A proline in a loop just beyond a β-strand is the landmark of this site, with an aspartate on either side of it and a neighbouring strand offering an exposed leucine. The target is a Secretin/TonB short N-terminal domain-containing protein from an Acidobacteriota bacterium, possibly just one domain of it, and the binder is a 76-residue minibinder. Every structure here, and every gain or loss, is estimated by computation rather than measured.

Target sequence: MKRIAAVLMMAIALPASAVKEKKINPQPKEEAHPLMVTLDVKDAEVRDILKSMQRQCGIKNLAIDPDVQGKGTFFLKDIPCPTAFDLVLRTLRLRSVVYSNSLTAVEQRH

Starting binder: QELFDDPNNPSRRRAMDREYLEAAYNALREDFRAERGAGAGSGGEDADFVAYLRRQYPRPTRLMDYLIRLAEARAQ

Structure prediction before any mutation:
């Protein structure tokens, strides 16, 4: 994590991490709800679409190849993360490549 | 930075290259921490990460070589 944004994400990092998490932390219970994607974008940059899905799906690190460029239009509501990624990547002629347990990259499809 | 140079828009390309490399670096660091386990002490972790990468990638691709060099620089 780059210090710049994380430190100044004062609404997210400061109050949440400084708050005693025990009052809202049900950590002992498993969260069975699948993560969902909602996209309502027109002519949005592909990289911004991917970052939005990364955030909504809780993906810590998504390496987007610098050659990935372009724009896309999507109107998706409450689509499960695997399905949303598959749809978006196929539509934009992209692919995901798994390099290691934690390293997945998005690349242009040939 | 020559790995992903784009002579048409060098400044914008460099920003995307850095973002890509940082994401890849953080992902590999996550792999390292998962293999080593939590609570292994913070001292010397950067050097241990470099050793981990060189062990995992003895014949690195261009990308992995760059990430190893980045890890070495951060361990200094």
């Amino acid at each position: 994590m780059k210090r710049i944004a994380a430190v100044l994400m004062m609404a997210i990092a400061l109050p949440a991490s400084a708050v005693k998490e025990k009052k809202i932390n049900p950590q002992p219970k498993e969260e069975a709800h699948p993560l969902m994607v909602t996209l309502d974008v027109k002519d949005a940059e592909v990289r911004d679409i991917l970052k939005s899905m990364q955030r909504q799906c809780g993906i810590k690190n998504l390496a987007i190849d610098p050659d990935v460029q372009g724009k896309g239009t999507f109107f998706l509501k409450d689509i499960p993360c695997p399905t949303a990624f598959d749809l978006v990547l196929r539509t934009l002629r992209l692919r995901s490549v798994v390099y290691s347990n934690s390293l997945t990259a998005v690349e242009q499809r040939h | 930075q020559e790995l992903f140079d784009d002579p048409n828009n060098p400044s914008r390309r460099r920003a995307m290259d850095r973002e890509y490399l940082e994401a890849a670096y953080n992902a590999l660091r996550e792999d390292f921490r998962a293999e080593r386990g939590a609570g292994a002490g913070s001292g010397g972790e950067d050097a241990d990460f470099v050793a981990y990468l060189r062990r995992q990638y003895p014949r690195p691709t261009r990308l992995m070589d760059y990430l190893i060099r980045l890890a070495e620089a951060r361990a200094q």

The starting design, our first incumbent, lays helix 1 along the target from Pro66 to Leu103. Binder Tyr20 sits near the middle, with charged residues towards both ends.

## R13E+E30Q

R13E+E30Q scores far below the incumbent, and the mutant cannot be placed reliably. In helix 1, binder Arg13 rests on target Pro66 and pairs with Asp67, while binder Glu30 pairs with target Lys60. One change brings like charges together and the other neutralises an acid, so either could be responsible.

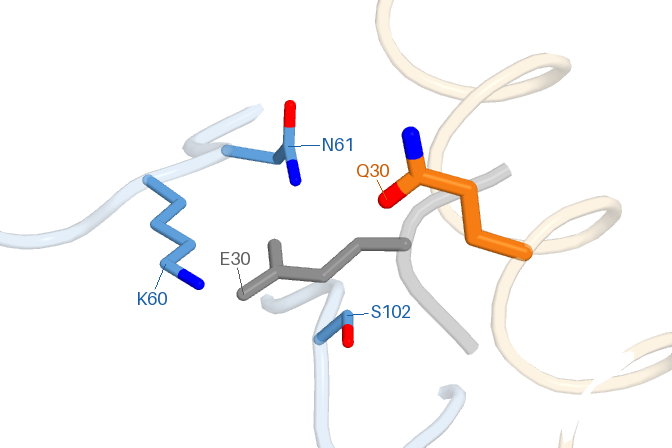
E30Q near target Lys60, Asn61 and Ser102, with the old side chain gray, the new one orange and target residues blue. The close-ups each come from a single predicted structure, whose polar contacts are dashed; some don't hold up in repeat predictions, and the text doesn't count them.

## N8E+Y20E

With N8E+Y20E the design falls far below the incumbent. Binder Asn8 is a loop residue with no persistent target contact, whereas Tyr20 covers the target from Ala63 to Pro66. Trading that ring for a charge is the likelier reason that no dependable binding mode emerges.

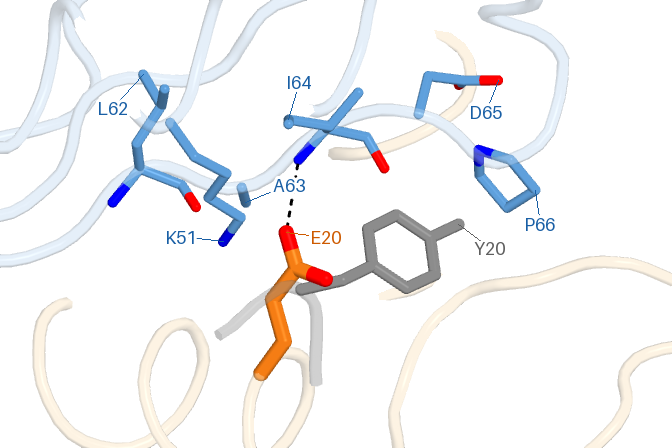
Y20E beside target Lys51 and Leu62 through Pro66.

## E19N+L28Y

The E19N+L28Y mutant scores far below the incumbent. Binder Glu19 forms salt bridges with target Arg47 and Lys51, which neutral asparagine cannot reproduce. Binder Leu28 meets target Leu103, where tyrosine may be too bulky. The mutant's placement is uncertain, and the two effects cannot be separated.

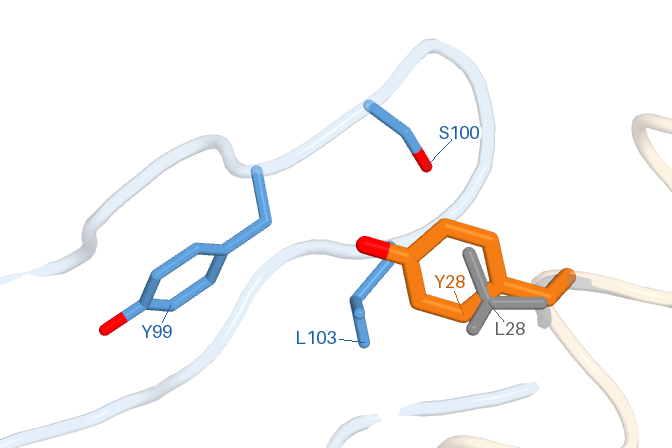
L28Y overlaid on the incumbent's pose, with target Tyr99, Ser100 and Leu103.

## D17S+Y20F

D17S+Y20F lands far below the incumbent. Binder Asp17 only grazes target Pro66, and phenylalanine keeps the ring that Tyr20 lays over the adjoining stretch, yet the complex is no longer convincingly modelled. The tyrosine hydroxyl may matter, or serine may weaken the helix; the contacts do not settle it.

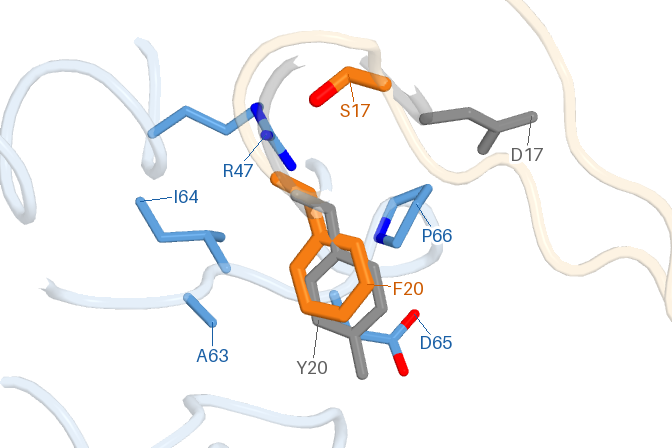
Y20F and D17S overlaid on the incumbent's pose, with target Arg47 and Ala63 through Pro66.

## R14P

R14P alone puts the design far below the incumbent, with no trustworthy placement. Binder Arg14 has no lasting contact with the target, so the cost is probably structural. Proline lacks the backbone NH that helices use for hydrogen bonding, and it may distort helix 1 right beside Arg13.

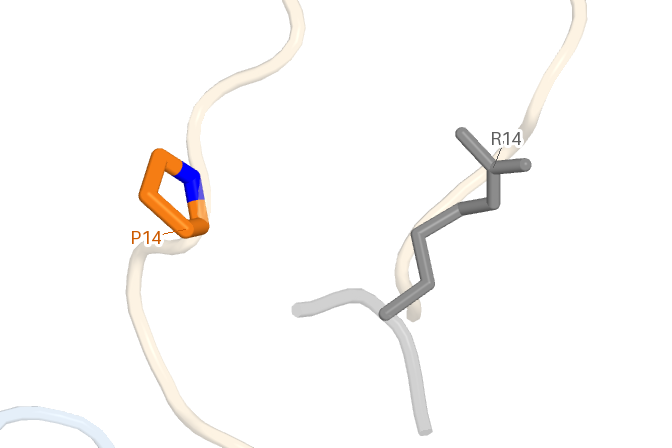
R14P overlaid on the incumbent's pose, with no target residue close enough to draw.

## Y20K+A23Y

Y20K+A23Y scores far below the incumbent. Lysine replaces binder Tyr20's broad ring with a flexible, charged chain, while tyrosine takes the place of binder Ala23, which fits against target Ala63. Lost surface and crowding are both plausible, but there is no reliable complex to inspect.

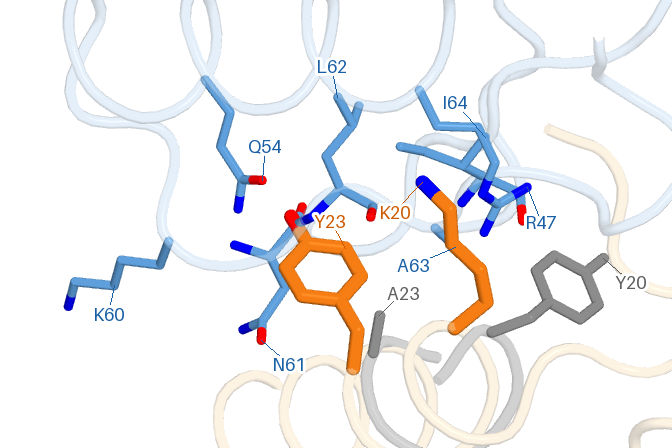
Y20K and A23Y overlaid on the incumbent's pose, with target Arg47, Gln54 and Lys60 through Ile64.

## R13Y+N26K+A27F

Together, R13Y+N26K+A27F score far below the incumbent and leave the docking uncertain. Binder Arg13 gives up the charge that pairs with target Asp67, while Asn26 has only a glancing contact with target Asn61 to lose. Binder Ala27 nestles among target Asn61, Ser102 and Leu103, where phenylalanine may not fit.

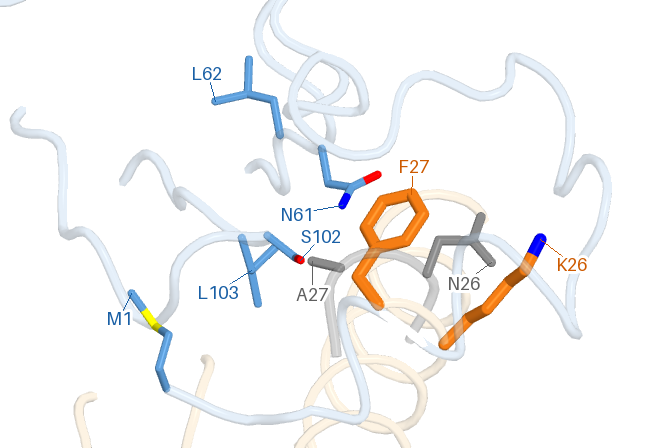
A27F and N26K near target Asn61, Leu62, Ser102 and Leu103.

## D31S

The single change D31S scores far below the incumbent. Binder Asp31 hydrogen-bonds to target Ser100 and Ser102 and lies against Asn101. Serine is shorter and uncharged, and the mutant has no credible placement, which suggests that the carboxylate anchors this end of helix 1.

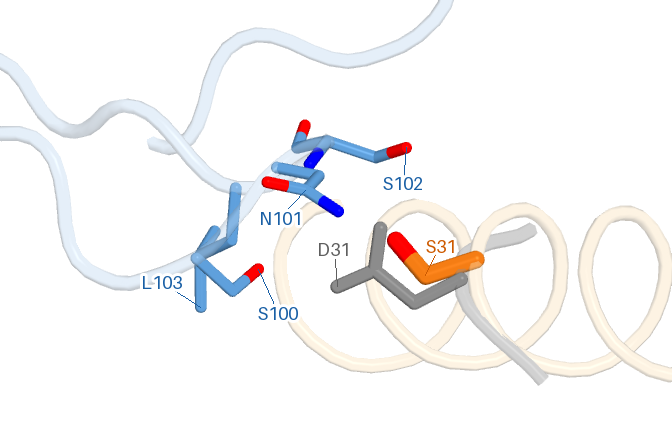
D31S overlaid on the incumbent's pose, with target Ser100 through Leu103.

## E22I+E30A+D31R

E22I+E30A+D31R comes out far below the incumbent. Binder Glu22 has no regular partner, but the other changes remove the acids that engage target Lys60 and the serine pair. The binding mode is unresolved, and given D31S, losing Asp31 could be enough.

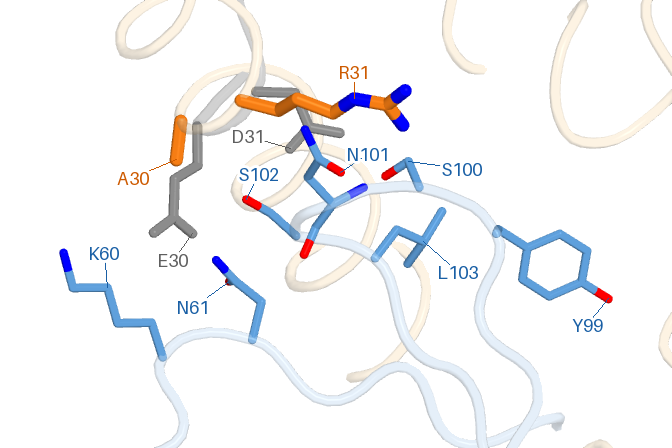
D31R and E30A overlaid on the incumbent's pose, with target Lys60, Asn61 and Tyr99 through Leu103.

## A23V+Y57F

A23V+Y57F scores above the incumbent and replaces it. Binder Val23 keeps alanine's contact with target Ala63 and also reaches Asn61. In a binder loop, Phe57 settles against target Tyr99, which Tyr57 only brushed. The binder shifts: its Thr61 gains a hydrogen bond to target Tyr99, while its Asp31 loses some contact with target Ser102, including the backbone hydrogen bond. Better nonpolar packing is a reasonable explanation, though neither change can claim it alone.

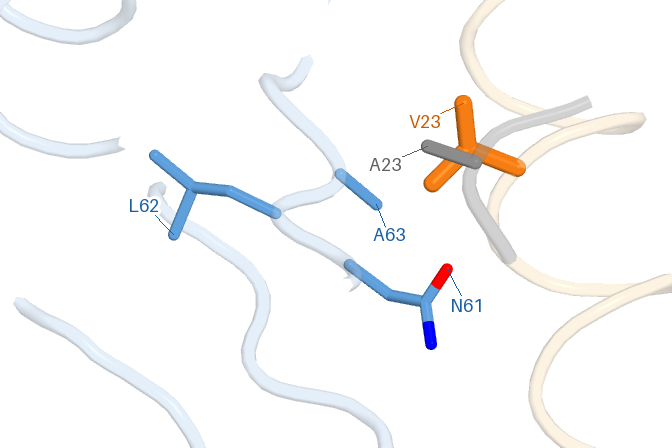
A23V beside target Asn61, Leu62 and Ala63.

## L63K

L63K scores below the incumbent. In helix 3, binder Leu63 leans on target Tyr99; lysine instead forms a salt bridge with target Asp65. The binder moves, gaining contacts around target Lys60 to Leu62 but losing the hydrogen bond from its Thr61 to target Tyr99. The new interactions apparently do not repay the looser hold on that tyrosine.

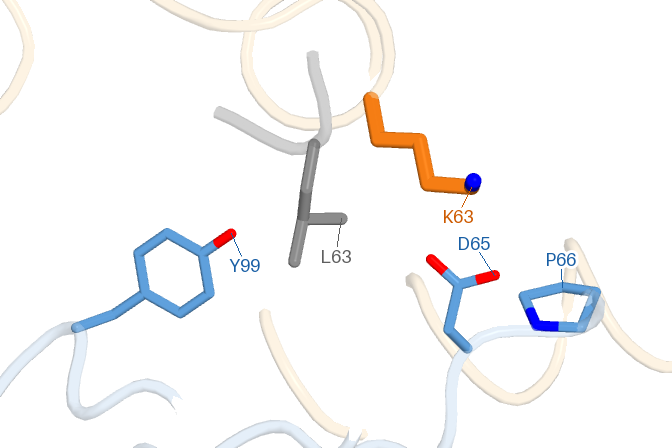
L63K with target Asp65, Pro66 and Tyr99.

## M64I

With M64I the design rises above the incumbent, and the change is kept. Methionine and isoleucine at this helix 3 position both contact target Tyr99, and as the binder shifts, its Met16 leaves target Pro66. The contacts do not explain the gain, though a stiffer, branched side chain may fit better.

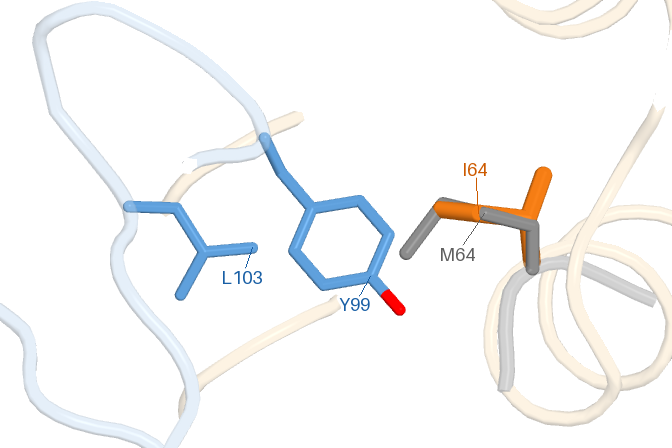
M64I with target Tyr99 and Leu103.

## M16F+V23G+F57Y

M16F+V23G+F57Y drops far below the incumbent. Binder residue 16 moves from target Arg47 to Pro66, and Tyr57 adds a hydrogen bond to the backbone of target Tyr99. Binder Gly23, however, loses target Ala63 and hardly reaches Asn61. In the shifted complex, binder Arg13 parts from target Asp67, and binder Ala27 trades target Leu103 for Ser102. Glycine, which removes packing and destabilises helices, is the main suspect.

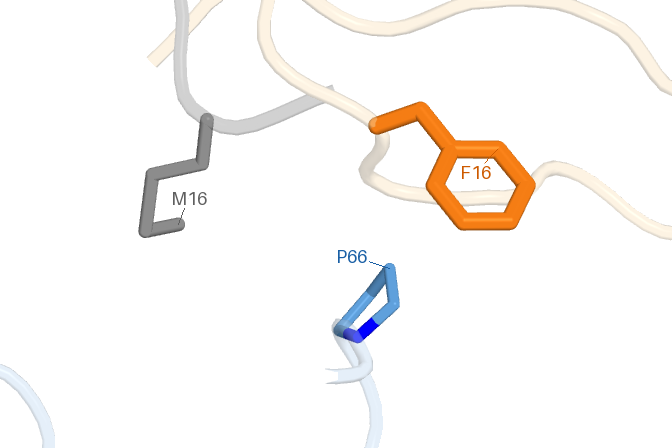
M16F beside target Pro66, with the old binder overlaid on the new pose.

## R14P+Y20D

The pair R14P+Y20D scores far below the incumbent and yields no dependable complex. The proline was already costly alone, and aspartate is too short to cover target Ala63 through Pro66 as binder Tyr20 does.

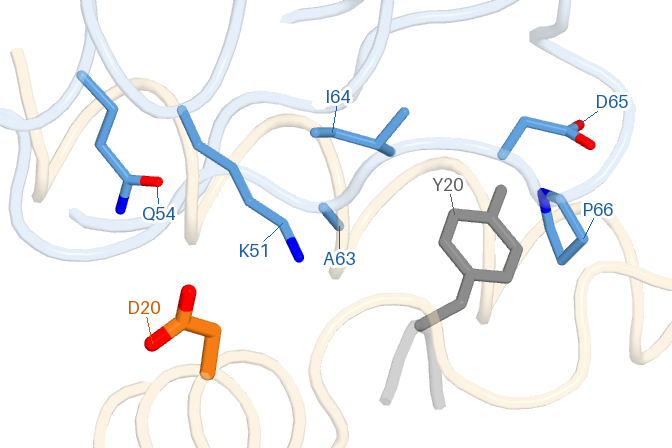
Y20D overlaid on the incumbent's pose, with target Lys51, Gln54 and Ala63 through Pro66.

## M16F+Y20D+F57Y

M16F+Y20D+F57Y scores below the incumbent. Binder Asp20 abandons the tyrosine's footprint for a salt bridge with target Arg47, while Phe16 leaves that arginine to cover target Asp65 and Pro66. Binder Tyr57 again bonds to the backbone of target Tyr99. The shift pairs binder Arg62 with target Asp65, but separates binder Val23 from target Ala63 and binder Glu30 from target Lys60. Phe16 may partly replace the missing ring, which would explain the milder loss.

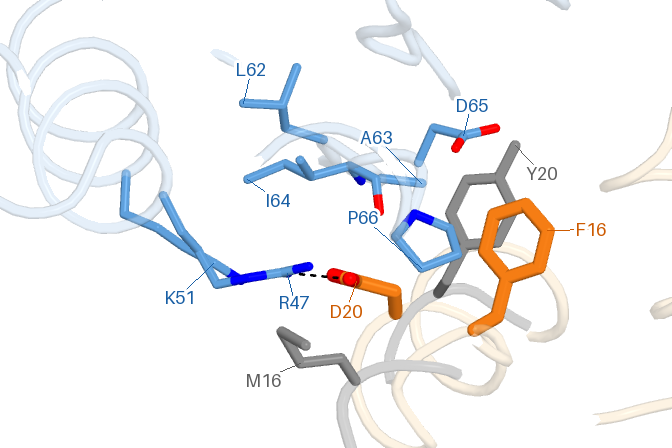
Y20D and M16F with target Arg47, Lys51 and Leu62 through Pro66.

## R12N+M16Y+D17W

R12N+M16Y+D17W scores above the incumbent and takes its place. Binder Tyr16 keeps methionine's contact with target Arg47 and extends to Pro66, and Trp17 lies against the proline that Asp17 only skimmed. Binder Asn12 gives up a marginal contact with target Glu45. Binder Arg13 now hydrogen-bonds to the backbone of target Pro66 instead of resting on it, and binder Arg62 pairs with target Asp65 and Asp67. Aromatic faces suit proline rings, so the new pair probably helps, although no change is isolated.

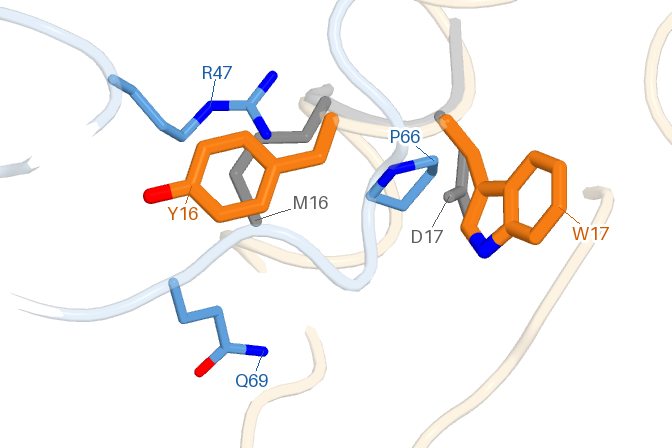
M16Y and D17W with target Arg47, Pro66 and Gln69.

## D5V+R14P+Y20D

D5V+R14P+Y20D scores far below the incumbent. Neither binder Val5, in a loop, nor Pro14 engages the target consistently. Binder Asp20 pairs with target Arg47, touches Ala63 and Ile64 and bonds to the latter's backbone, but misses Asp65 and Pro66. Binder Arg13 loses its hydrogen bond to target Pro66, and binder Val23 loses target Ala63. A disturbed helix and the missing ring probably both contribute.

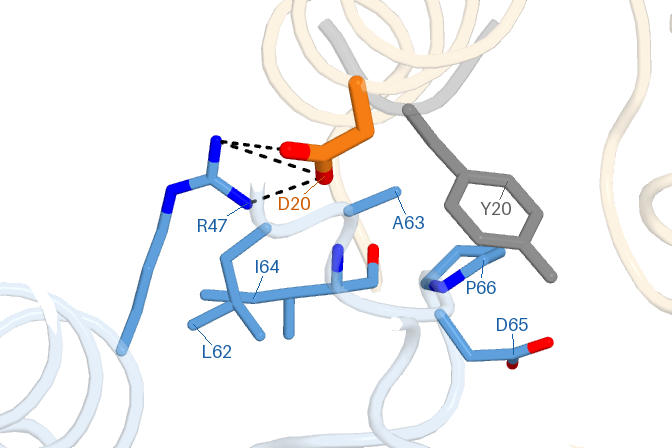
Y20D with target Arg47 and Leu62 through Pro66.

## What the target wants

The best design carries R12N+M16Y+D17W+A23V+Y57F+M64I. It scores far above the start, and its interface is predicted with confidence.

Final binder: QELFDDPNNPSNRRAYWREYLEVAYNALREDFRAERGAGAGSGGEDADFVAYLRRQFPRPTRLIDYLIRLAEARAQ

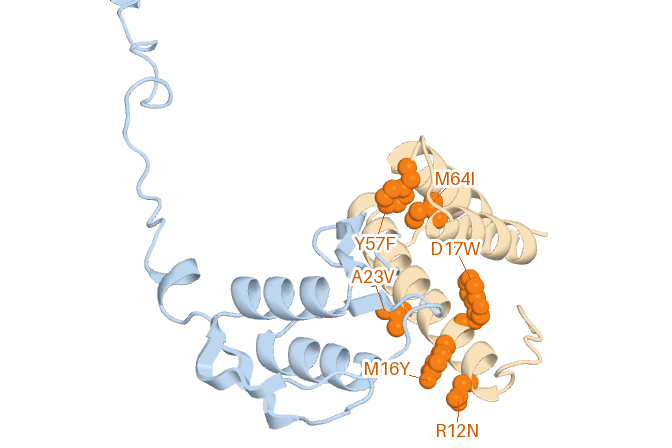
The final complex, target pale blue and binder pale orange, with side chains that differ from the start as orange spheres.

The predictions favor an unbroken helix 1 with aromatics around target Pro66: binder Tyr16, Trp17 and Tyr20. Further along, they favor compact nonpolar residues, with binder Val23 against target Asn61 and Ala63, and binder Ala24, Ala27 and Leu28 against target Leu103. Target Tyr99 anchors a second patch, served by binder Phe57, Leu63 and Ile64 and a hydrogen bond from Thr61.

Around these, the favored design matches charges: binder Arg13 and Arg62 face target Asp67 and Asp65, and binder Glu19 and Glu30 face target Lys51 and Lys60. Binder Asp31 holds the target's Ser100 and Ser102.

The clearest things to avoid, each tested alone, are proline at binder position 14, serine at 31 and lysine at 63. Replacing Tyr20, putting glycine at 23, or putting large rings at 23, 27 or 28 also looks unfavorable, but that evidence comes only from combined changes.